# Side-chain substitutions in a minibinder for ribonuclease VapC

The target is ribonuclease VapC from Acidobacteriota.

Target sequence: MTVERALSFVDTNVLVYAFDRSNSPKKQVAQRLMNELMEEDRLRVSTQVLQELFVTLTRKVSQRCSSEEALAVLEDLTAWPLMVVADAAIRSAVRLADQAELSFWDALVVVAAARSGAAVLYTEDLNDGQEILGVRISNPFAG

Starting binder sequence: GYTEEELEEIIKELAMEHFEAAVEFMDLIAEAEEDGVDLEEEIKAAFKEMKSLFAEIQEAQAQL

Predicted structure:
Amino acid sequence: MTVERALSFVDTNVLVYAFDRSNSPKKQVAQRLMNELMEEDRLRVSTQVLQELFVTLTRKVSQRCSSEEALAVLEDLTAWPLMVVADAAIRSAVRLADQAELSFWDALVVVAAARSGAAVLYTEDLNDGQEILGVRISNPFAG
Amino acid sequence: GYTEEELEEIIKELAMEHFEAAVEFMDLIAEAEEDGVDLEEEIKAAFKEMKSLFAEIQEAQAQL
């Protein structure tokens, strides 16, 4: 299995660019990435990603939605395999954060990606190209 | 009826259509706020399209 066909987890900080009104390079990259992963049935997300997306859509000044609107925007993401972040993932994130000297929130994203079966985690955070828990960190905006 | 594989393909296509509708909806919201343009009817139509596509996804999922 090559990285190009690997199951891939998309972090909130990448996903939100797909909904940016500006026709920026990051928006275009995020949209192409999402379309590729969806078309190839490779997209993975978690309940944390959906929760953070909801907060972003309802609380950011420049892109505020009502609760009903934000829910409507994110609803199709639940049609893809959804990693539910529960107590086991939290325990694993605590251990990873200590071992790898990550913030708890960064560790939780990596754990969710690994537990979803993803080989790639798309995120602006963490070190591009690093491998943690068998998951390669990739910043789709780098380069 | 549809096979499980056919239903999964239908759901994938609907989810991709929904994602594009969600992008369009957010673009309309941003344009109305940034440019001060009255896009109320367009926004309502995009919102209804998202809801309709999601209902179709749920109907297909219920057949799995």

All structures and outcomes described here are computed predictions, and none has been measured.

## Round 1: F25→Y

F25→Y likely makes the binder neither tighter nor looser than its parent, the starting design. In the binder's first helix, F25 lies against target E69 and V73. Tyrosine adds a hydroxyl that hydrogen-bonds to E69, but the ring leaves V73, so the polar gain may be offset by lost nonpolar contact. The parent is kept.

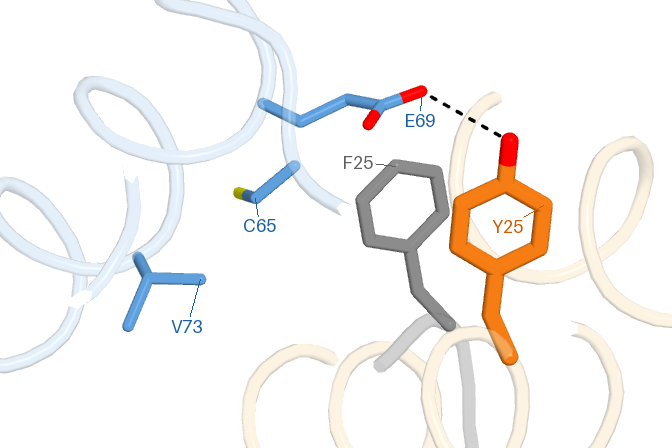
F25→Y near target C65, E69 and V73, with the old side chain in gray, the new one in orange and target residues in blue. Only one of the repeated predictions is pictured each time, with dashes for its possible hydrogen bonds; the discussion ignores those that don't recur across predictions.

## Round 2: K12→R, A22→L and F54→H

Binding-wise, this variant is predicted to be impaired. Binder R12 trades lysine's hydrogen bond to the target E39 backbone for a salt bridge with D41. L22 reaches target A72 as well as V73, while H54, in the second helix, only grazes E75, where phenylalanine had packed. The whole binder shifts, and no single substitution can be blamed. None is retained.

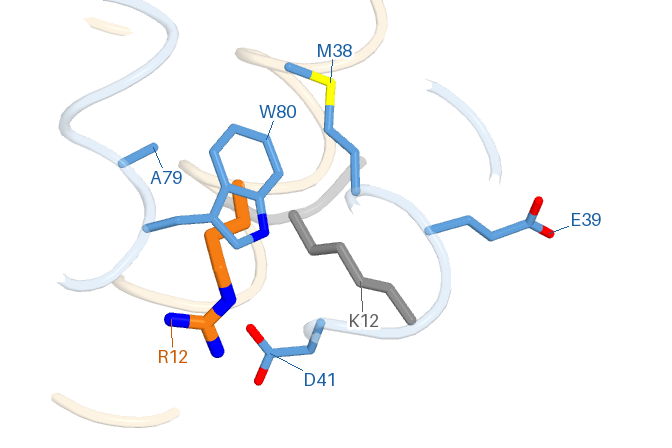
K12→R beside target M38, E39, D41, A79 and W80.

## Round 3: M26→I

After M26→I, the predicted affinity for the target is about the same. Binder M26 touches target F19, L57, C65 and V73. The shorter, branched isoleucine keeps F19 and V73 and meets R21 in place of the others. This largely nonpolar patch seems to accept either hydrophobic shape. The parent stands.

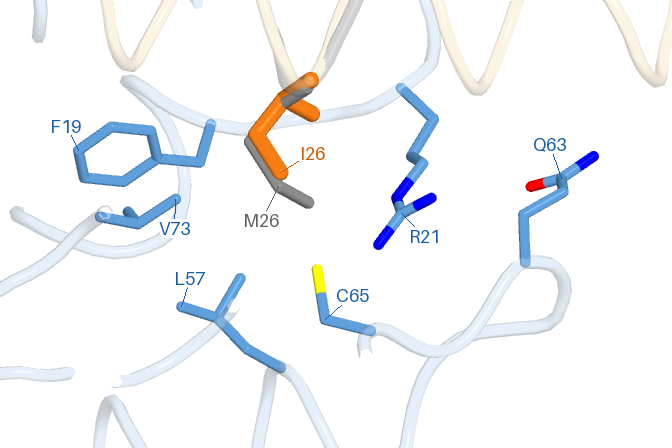
M26→I among target F19, R21, L57, Q63, C65 and V73.

## Round 4: M16→E

M16→E likely makes the binder looser than the parent. Both side chains rest against target M38 and E39, so the difference is probably chemical: glutamate puts a negative charge beside a nonpolar methionine and another acid. Binder M16 stays.

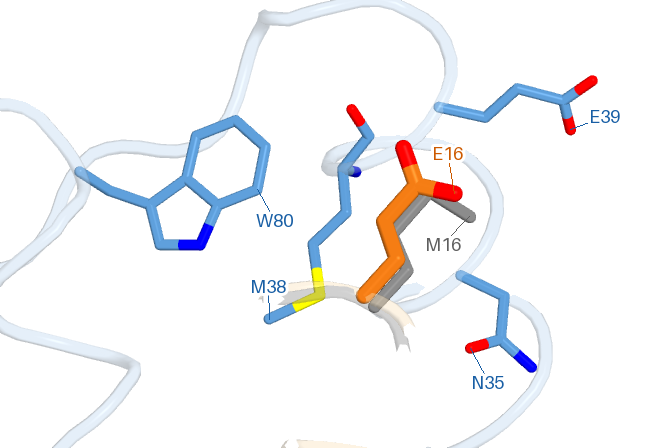
M16→E next to target N35, M38, E39 and W80.

## Round 5: F19→K

In binding, the F19→K variant is predicted to be severely impaired, and it is discarded. Binder F19 sits in a hydrophobic pocket formed by target A18, F19, M34 and M38. With lysine, the complex has no reliable modelled arrangement, plausibly because a charge is costly to bury where an aromatic ring had fitted.

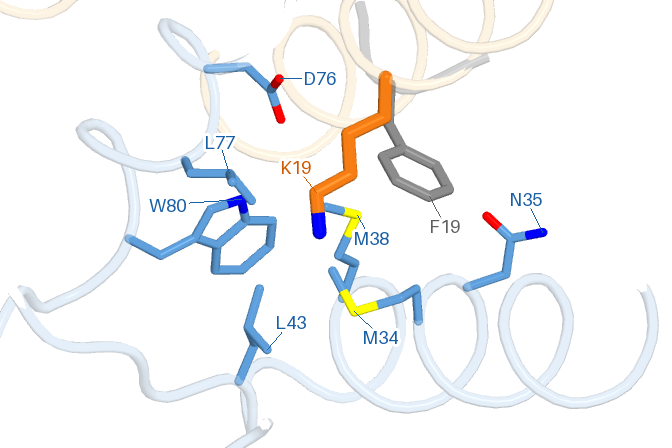
F19→K overlaid on the parent's pose, near target M34, M38, D76, L77 and W80.

## Round 6: M16→Q, A22→R and F47→W

After these substitutions, the expected affinity is far lower. In the parent, binder M16 meets target M38 and E39, A22 meets V73, and F47 lies along E68, E69 and A72. The variant cannot be placed with confidence, so its contacts are unknown. Added polarity at 16, charge at 22 or bulk at 22 and 47 could each contribute. The parent is unchanged.

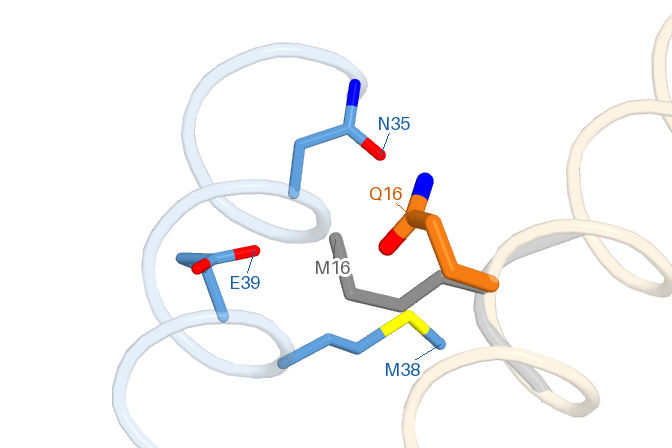
M16→Q overlaid on the parent's pose, beside target N35, M38 and E39.

## Round 7: A22→M

A22→M likely makes the binder much looser than the parent. Methionine keeps alanine's contact with target V73 and extends to E69. However, binder F25 loses V73, and binder K12 and H18 lose hydrogen bonds to the target backbone. A long side chain here may keep the helix from seating closely, so alanine is retained.

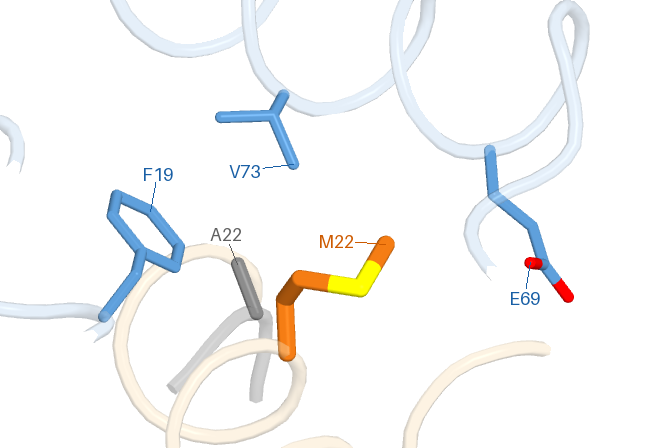
A22→M with target F19, E69 and V73.

## Round 8: A15→H, F25→Y and M26→I

Binding-wise, this combination is predicted to be improved, and it becomes the parent. Binder A15 touched only target W80, whereas histidine also packs against D76 and A79 and hydrogen-bonds to D76. Y25 again bonds to target E69, and I26 lies against target F19, Q63 and C65. The last two substitutions were each neutral alone, which makes H15 a plausible contributor, but the gain may depend on the combination.

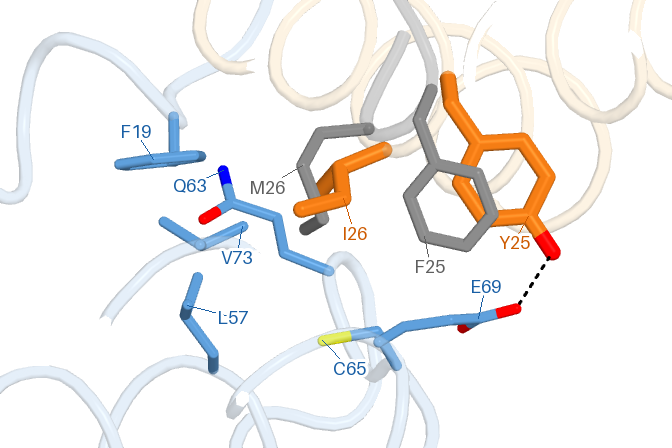
M26→I and F25→Y among target F19, L57, Q63, C65, E69 and V73.

## Round 9: Y25→F

After Y25→F, the predicted affinity is far lower. The ring regains target V73 but loses the hydrogen bond to E69, and binder F19 slips off V73. The same exchange made little difference in round 1, so the hydroxyl's value appears to depend on context, perhaps on how H15 and I26 position the helix. Y25 stays.

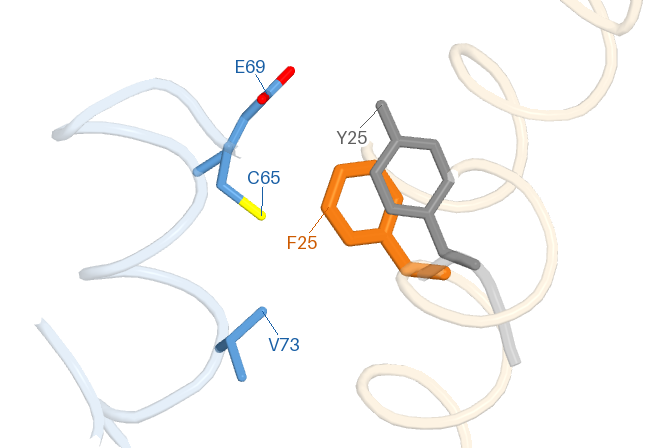
Y25→F beside target C65, E69 and V73.

## Round 10: V23→I

V23→I likely makes the binder tighter than the parent. Valine packs against target F19 and Q31, and isoleucine keeps both while reaching A18. Its extra carbon probably fills spare room at the edge of the hydrophobic pocket. Binder M16 also gains contact with target W80. This variant is the new parent.

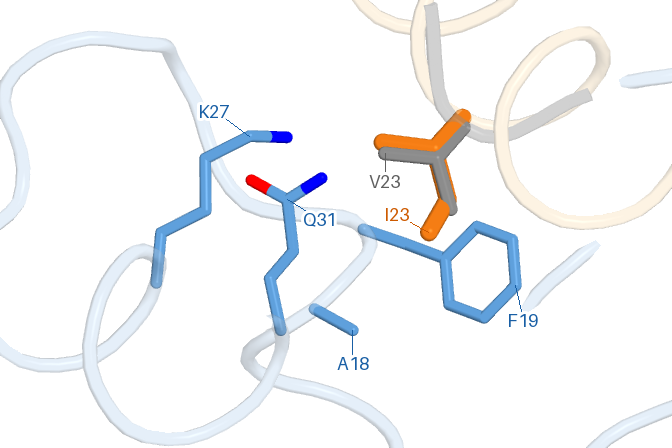
V23→I against target A18, F19, K27 and Q31.

## Round 11: E24→R, E34→L and E56→Q

For binding, this variant is predicted to be impaired. Binder positions 24 and 56 make no lasting contact with the target before or after. L34 still touches target R21 but cannot form glutamate's salt bridge, and binder E20 and D27 lose hydrogen bonds to target Q31 and S22, respectively. The missing charge pair is a reasonable suspect, though it is not tested alone. The set is dropped.

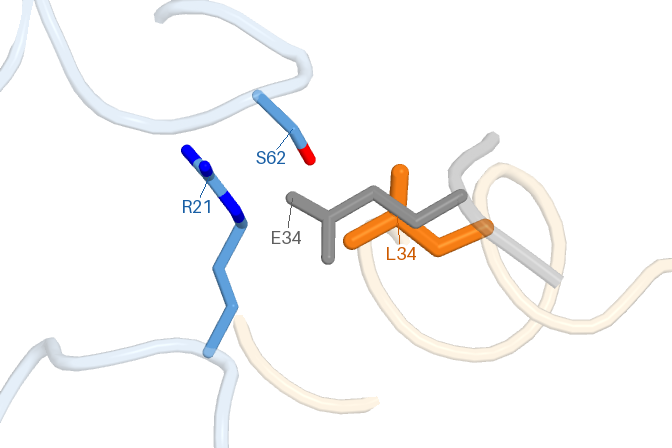
E34→L near target R21 and S62.

## Round 12: D27→P

After D27→P, the computed affinity is far lower, and no dependable pose emerges. Binder D27 hydrogen-bonds to both the side chain and the backbone of S22, in a target loop. Proline cannot make these bonds and, lacking an amide hydrogen, probably distorts the binder's first helix as well. D27 is kept.

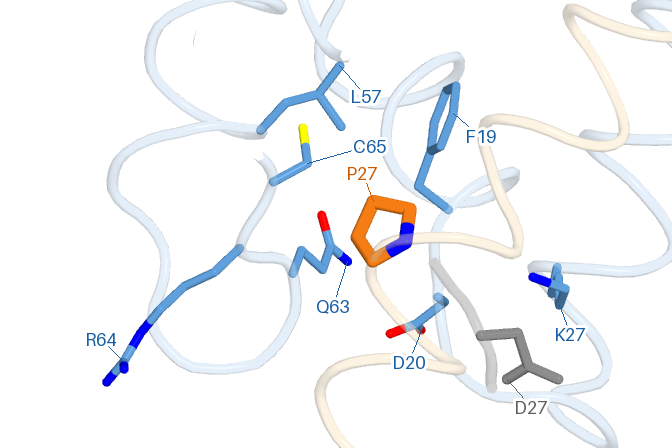
D27→P overlaid on the parent's pose, near target F19, D20, K27 and Q63.

## Round 13: A22→L, E33→F and F47→Q

Together, these substitutions likely make the binder looser than the parent. Binder L22 packs against target A72 and V73, where alanine only brushed V73. F33 replaces a salt bridge to target R64 with contact to Q63, and Q47 gives up phenylalanine's faint touch on E69. Crowding at 22 and the lost charge pair are both possible causes. The parent stands.

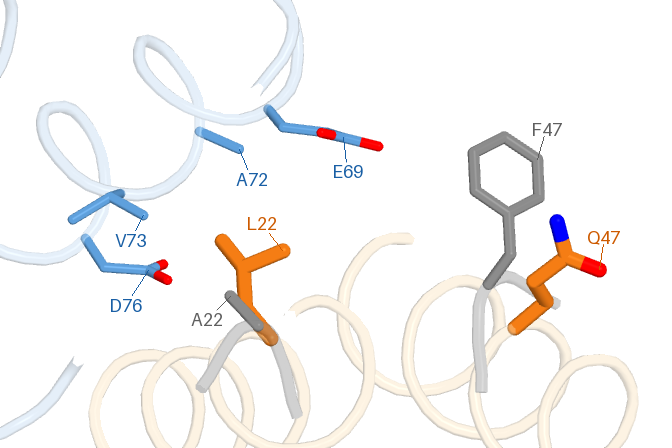
A22→L and F47→Q with target E69, A72, V73 and D76.

## Round 14: H18→F, F19→H and I23→V

Binding-wise, this variant is expected to be greatly impaired, and its placement on the target is uncertain. Binder F18 cannot supply histidine's hydrogen bond to target D76, H19 brings polarity to the hydrophobic pocket, and V23 removes the carbon that reached target A18. Their effects cannot be separated here, and none is carried forward.

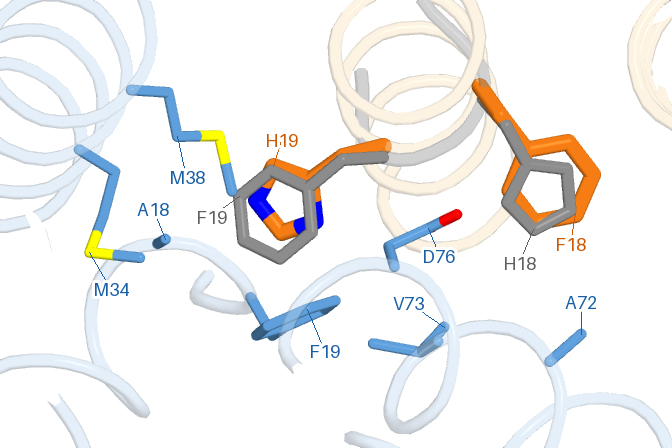
F19→H and H18→F overlaid on the parent's pose, among target F19, M34, M38, A72, V73 and D76.

## Round 15: H15→K

After H15→K, the predicted affinity is much lower. Lysine keeps contact with target A79 and W80 and bonds to the A79 backbone, but it abandons D76. The binder shifts, and its K12 loses the salt bridge to target D41. A compact ring that bonds to D76 while packing beside W80 seems to suit this site better than a flexible cation. H15 stays.

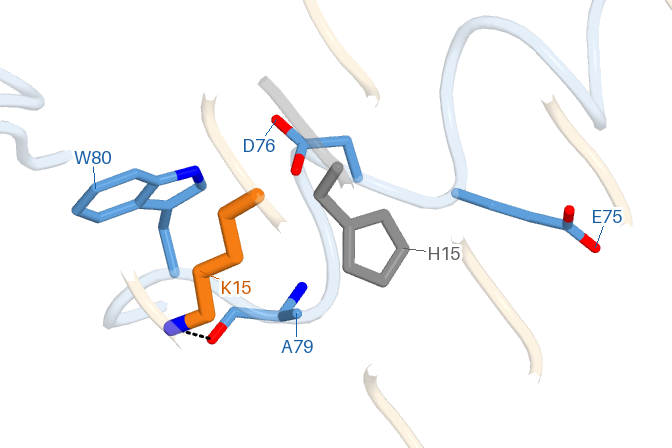
H15→K beside target E75, D76, A79 and W80.

## Round 16: F19→H

F19→H likely makes the binder far looser than the parent. Binder F19 is now surrounded by target F19, M34, M38, V73, D76 and L77, and its backbone hydrogen-bonds to D76. Histidine yields no trustworthy pose, suggesting that a smaller, polar ring cannot serve this pocket. This substitution alone could account for the result of round 14. It is discarded.

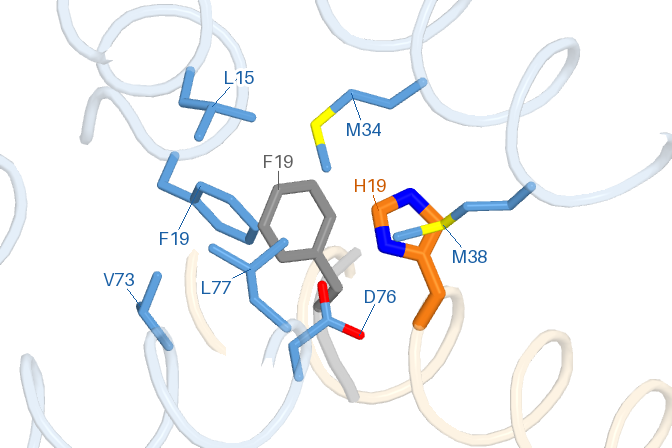
F19→H among target L15, F19, M34, M38, V73, D76 and L77.

## Round 17: F19→M, A22→L and F54→I

In binding, this variant is predicted to be strongly impaired. Binder M19 remains in the pocket but loses target M34, V73 and the backbone bond to D76. L22 again presses on target A72 and V73, while I54 loses phenylalanine's contact with A72 and E75. Hydrophobic character alone may be insufficient at these sites, though the blame cannot be divided. The parent is kept.

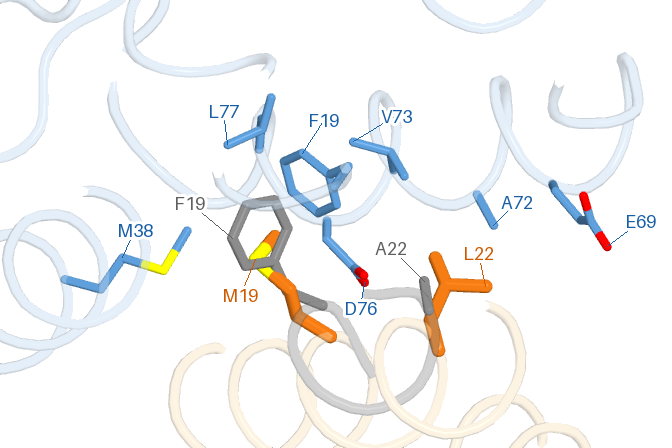
F19→M and A22→L with target F19, M38, A72, V73, D76 and L77.

## Round 18: F19→Y

After F19→Y, the modelled affinity is far lower. Tyrosine preserves the backbone bond to target D76 but loses M34 and V73, and binder E20 loses its hydrogen bonds to target Q31 and N35. The hydroxyl finds no bonding partner and probably displaces the ring in a pocket that suits an entirely nonpolar side chain. F19 stays.

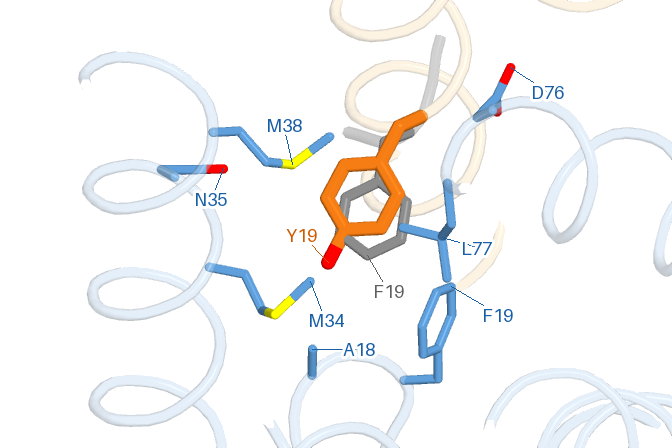
F19→Y among target A18, F19, M34, N35, M38, D76 and L77.

## Round 19: E20→H

E20→H likely makes the binder much looser than the parent. Glutamate hydrogen-bonds to the amides of target Q31 and N35, whereas histidine holds only N35. Binder D27 also loses its bonds to target S22. A carboxylate seems better shaped to bridge the amides, although these contacts may not explain so large a drop. E20 is retained.

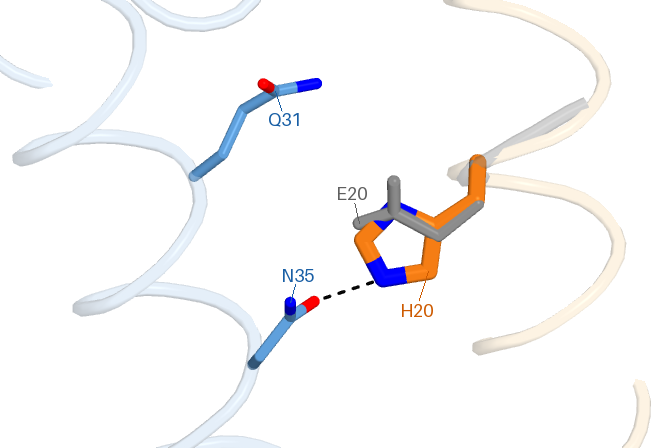
E20→H beside target Q31 and N35.

## The final design

The best design is that of round 10, carrying A15→H, V23→I, F25→Y and M26→I. It is predicted to bind far more tightly than the starting design, with a confidently modelled interface.

Final sequence: GYTEEELEEIIKELHMEHFEAAIEYIDLIAEAEEDGVDLEEEIKAAFKEMKSLFAEIQEAQAQL

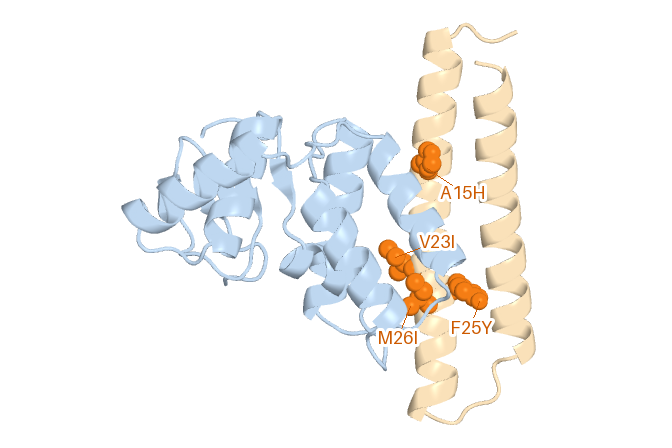
The final complex, with the target in pale blue, the binder in pale orange and side chains that differ from the start as orange spheres.

## What the target wants from a binder

The predictions favor an interface carried by the binder's first helix and centered on phenylalanine at 19, in the pocket lined by target F19, M34, M38, V73 and L77. Around it, they favor nonpolar side chains of suitable size: methionine at 16, a small alanine at 22 and isoleucine at 23. Position 26 accepts methionine or isoleucine in the starting design.

At the rim, the predictions favor specific polar partners: binder H15 for target D76, E20 for Q31 and N35, and Y25 for E69 once H15 and I26 are present. Binder H18 also bonds to target D76, and D27 to S22. Salt bridges join binder K12 to target D41, E33 to R64, and E34 and D35 to R21, while binder F54 packs on target A72 and E75. The individual worth of these latter contacts is less certain.

The models argue against charge or polarity at binder position 19, even a single hydroxyl, and against an acid at 16, lysine at 15, histidine at 20, bulk at 22 and proline at 27. They reward an added contact most reliably when the neighboring interactions stay largely in place.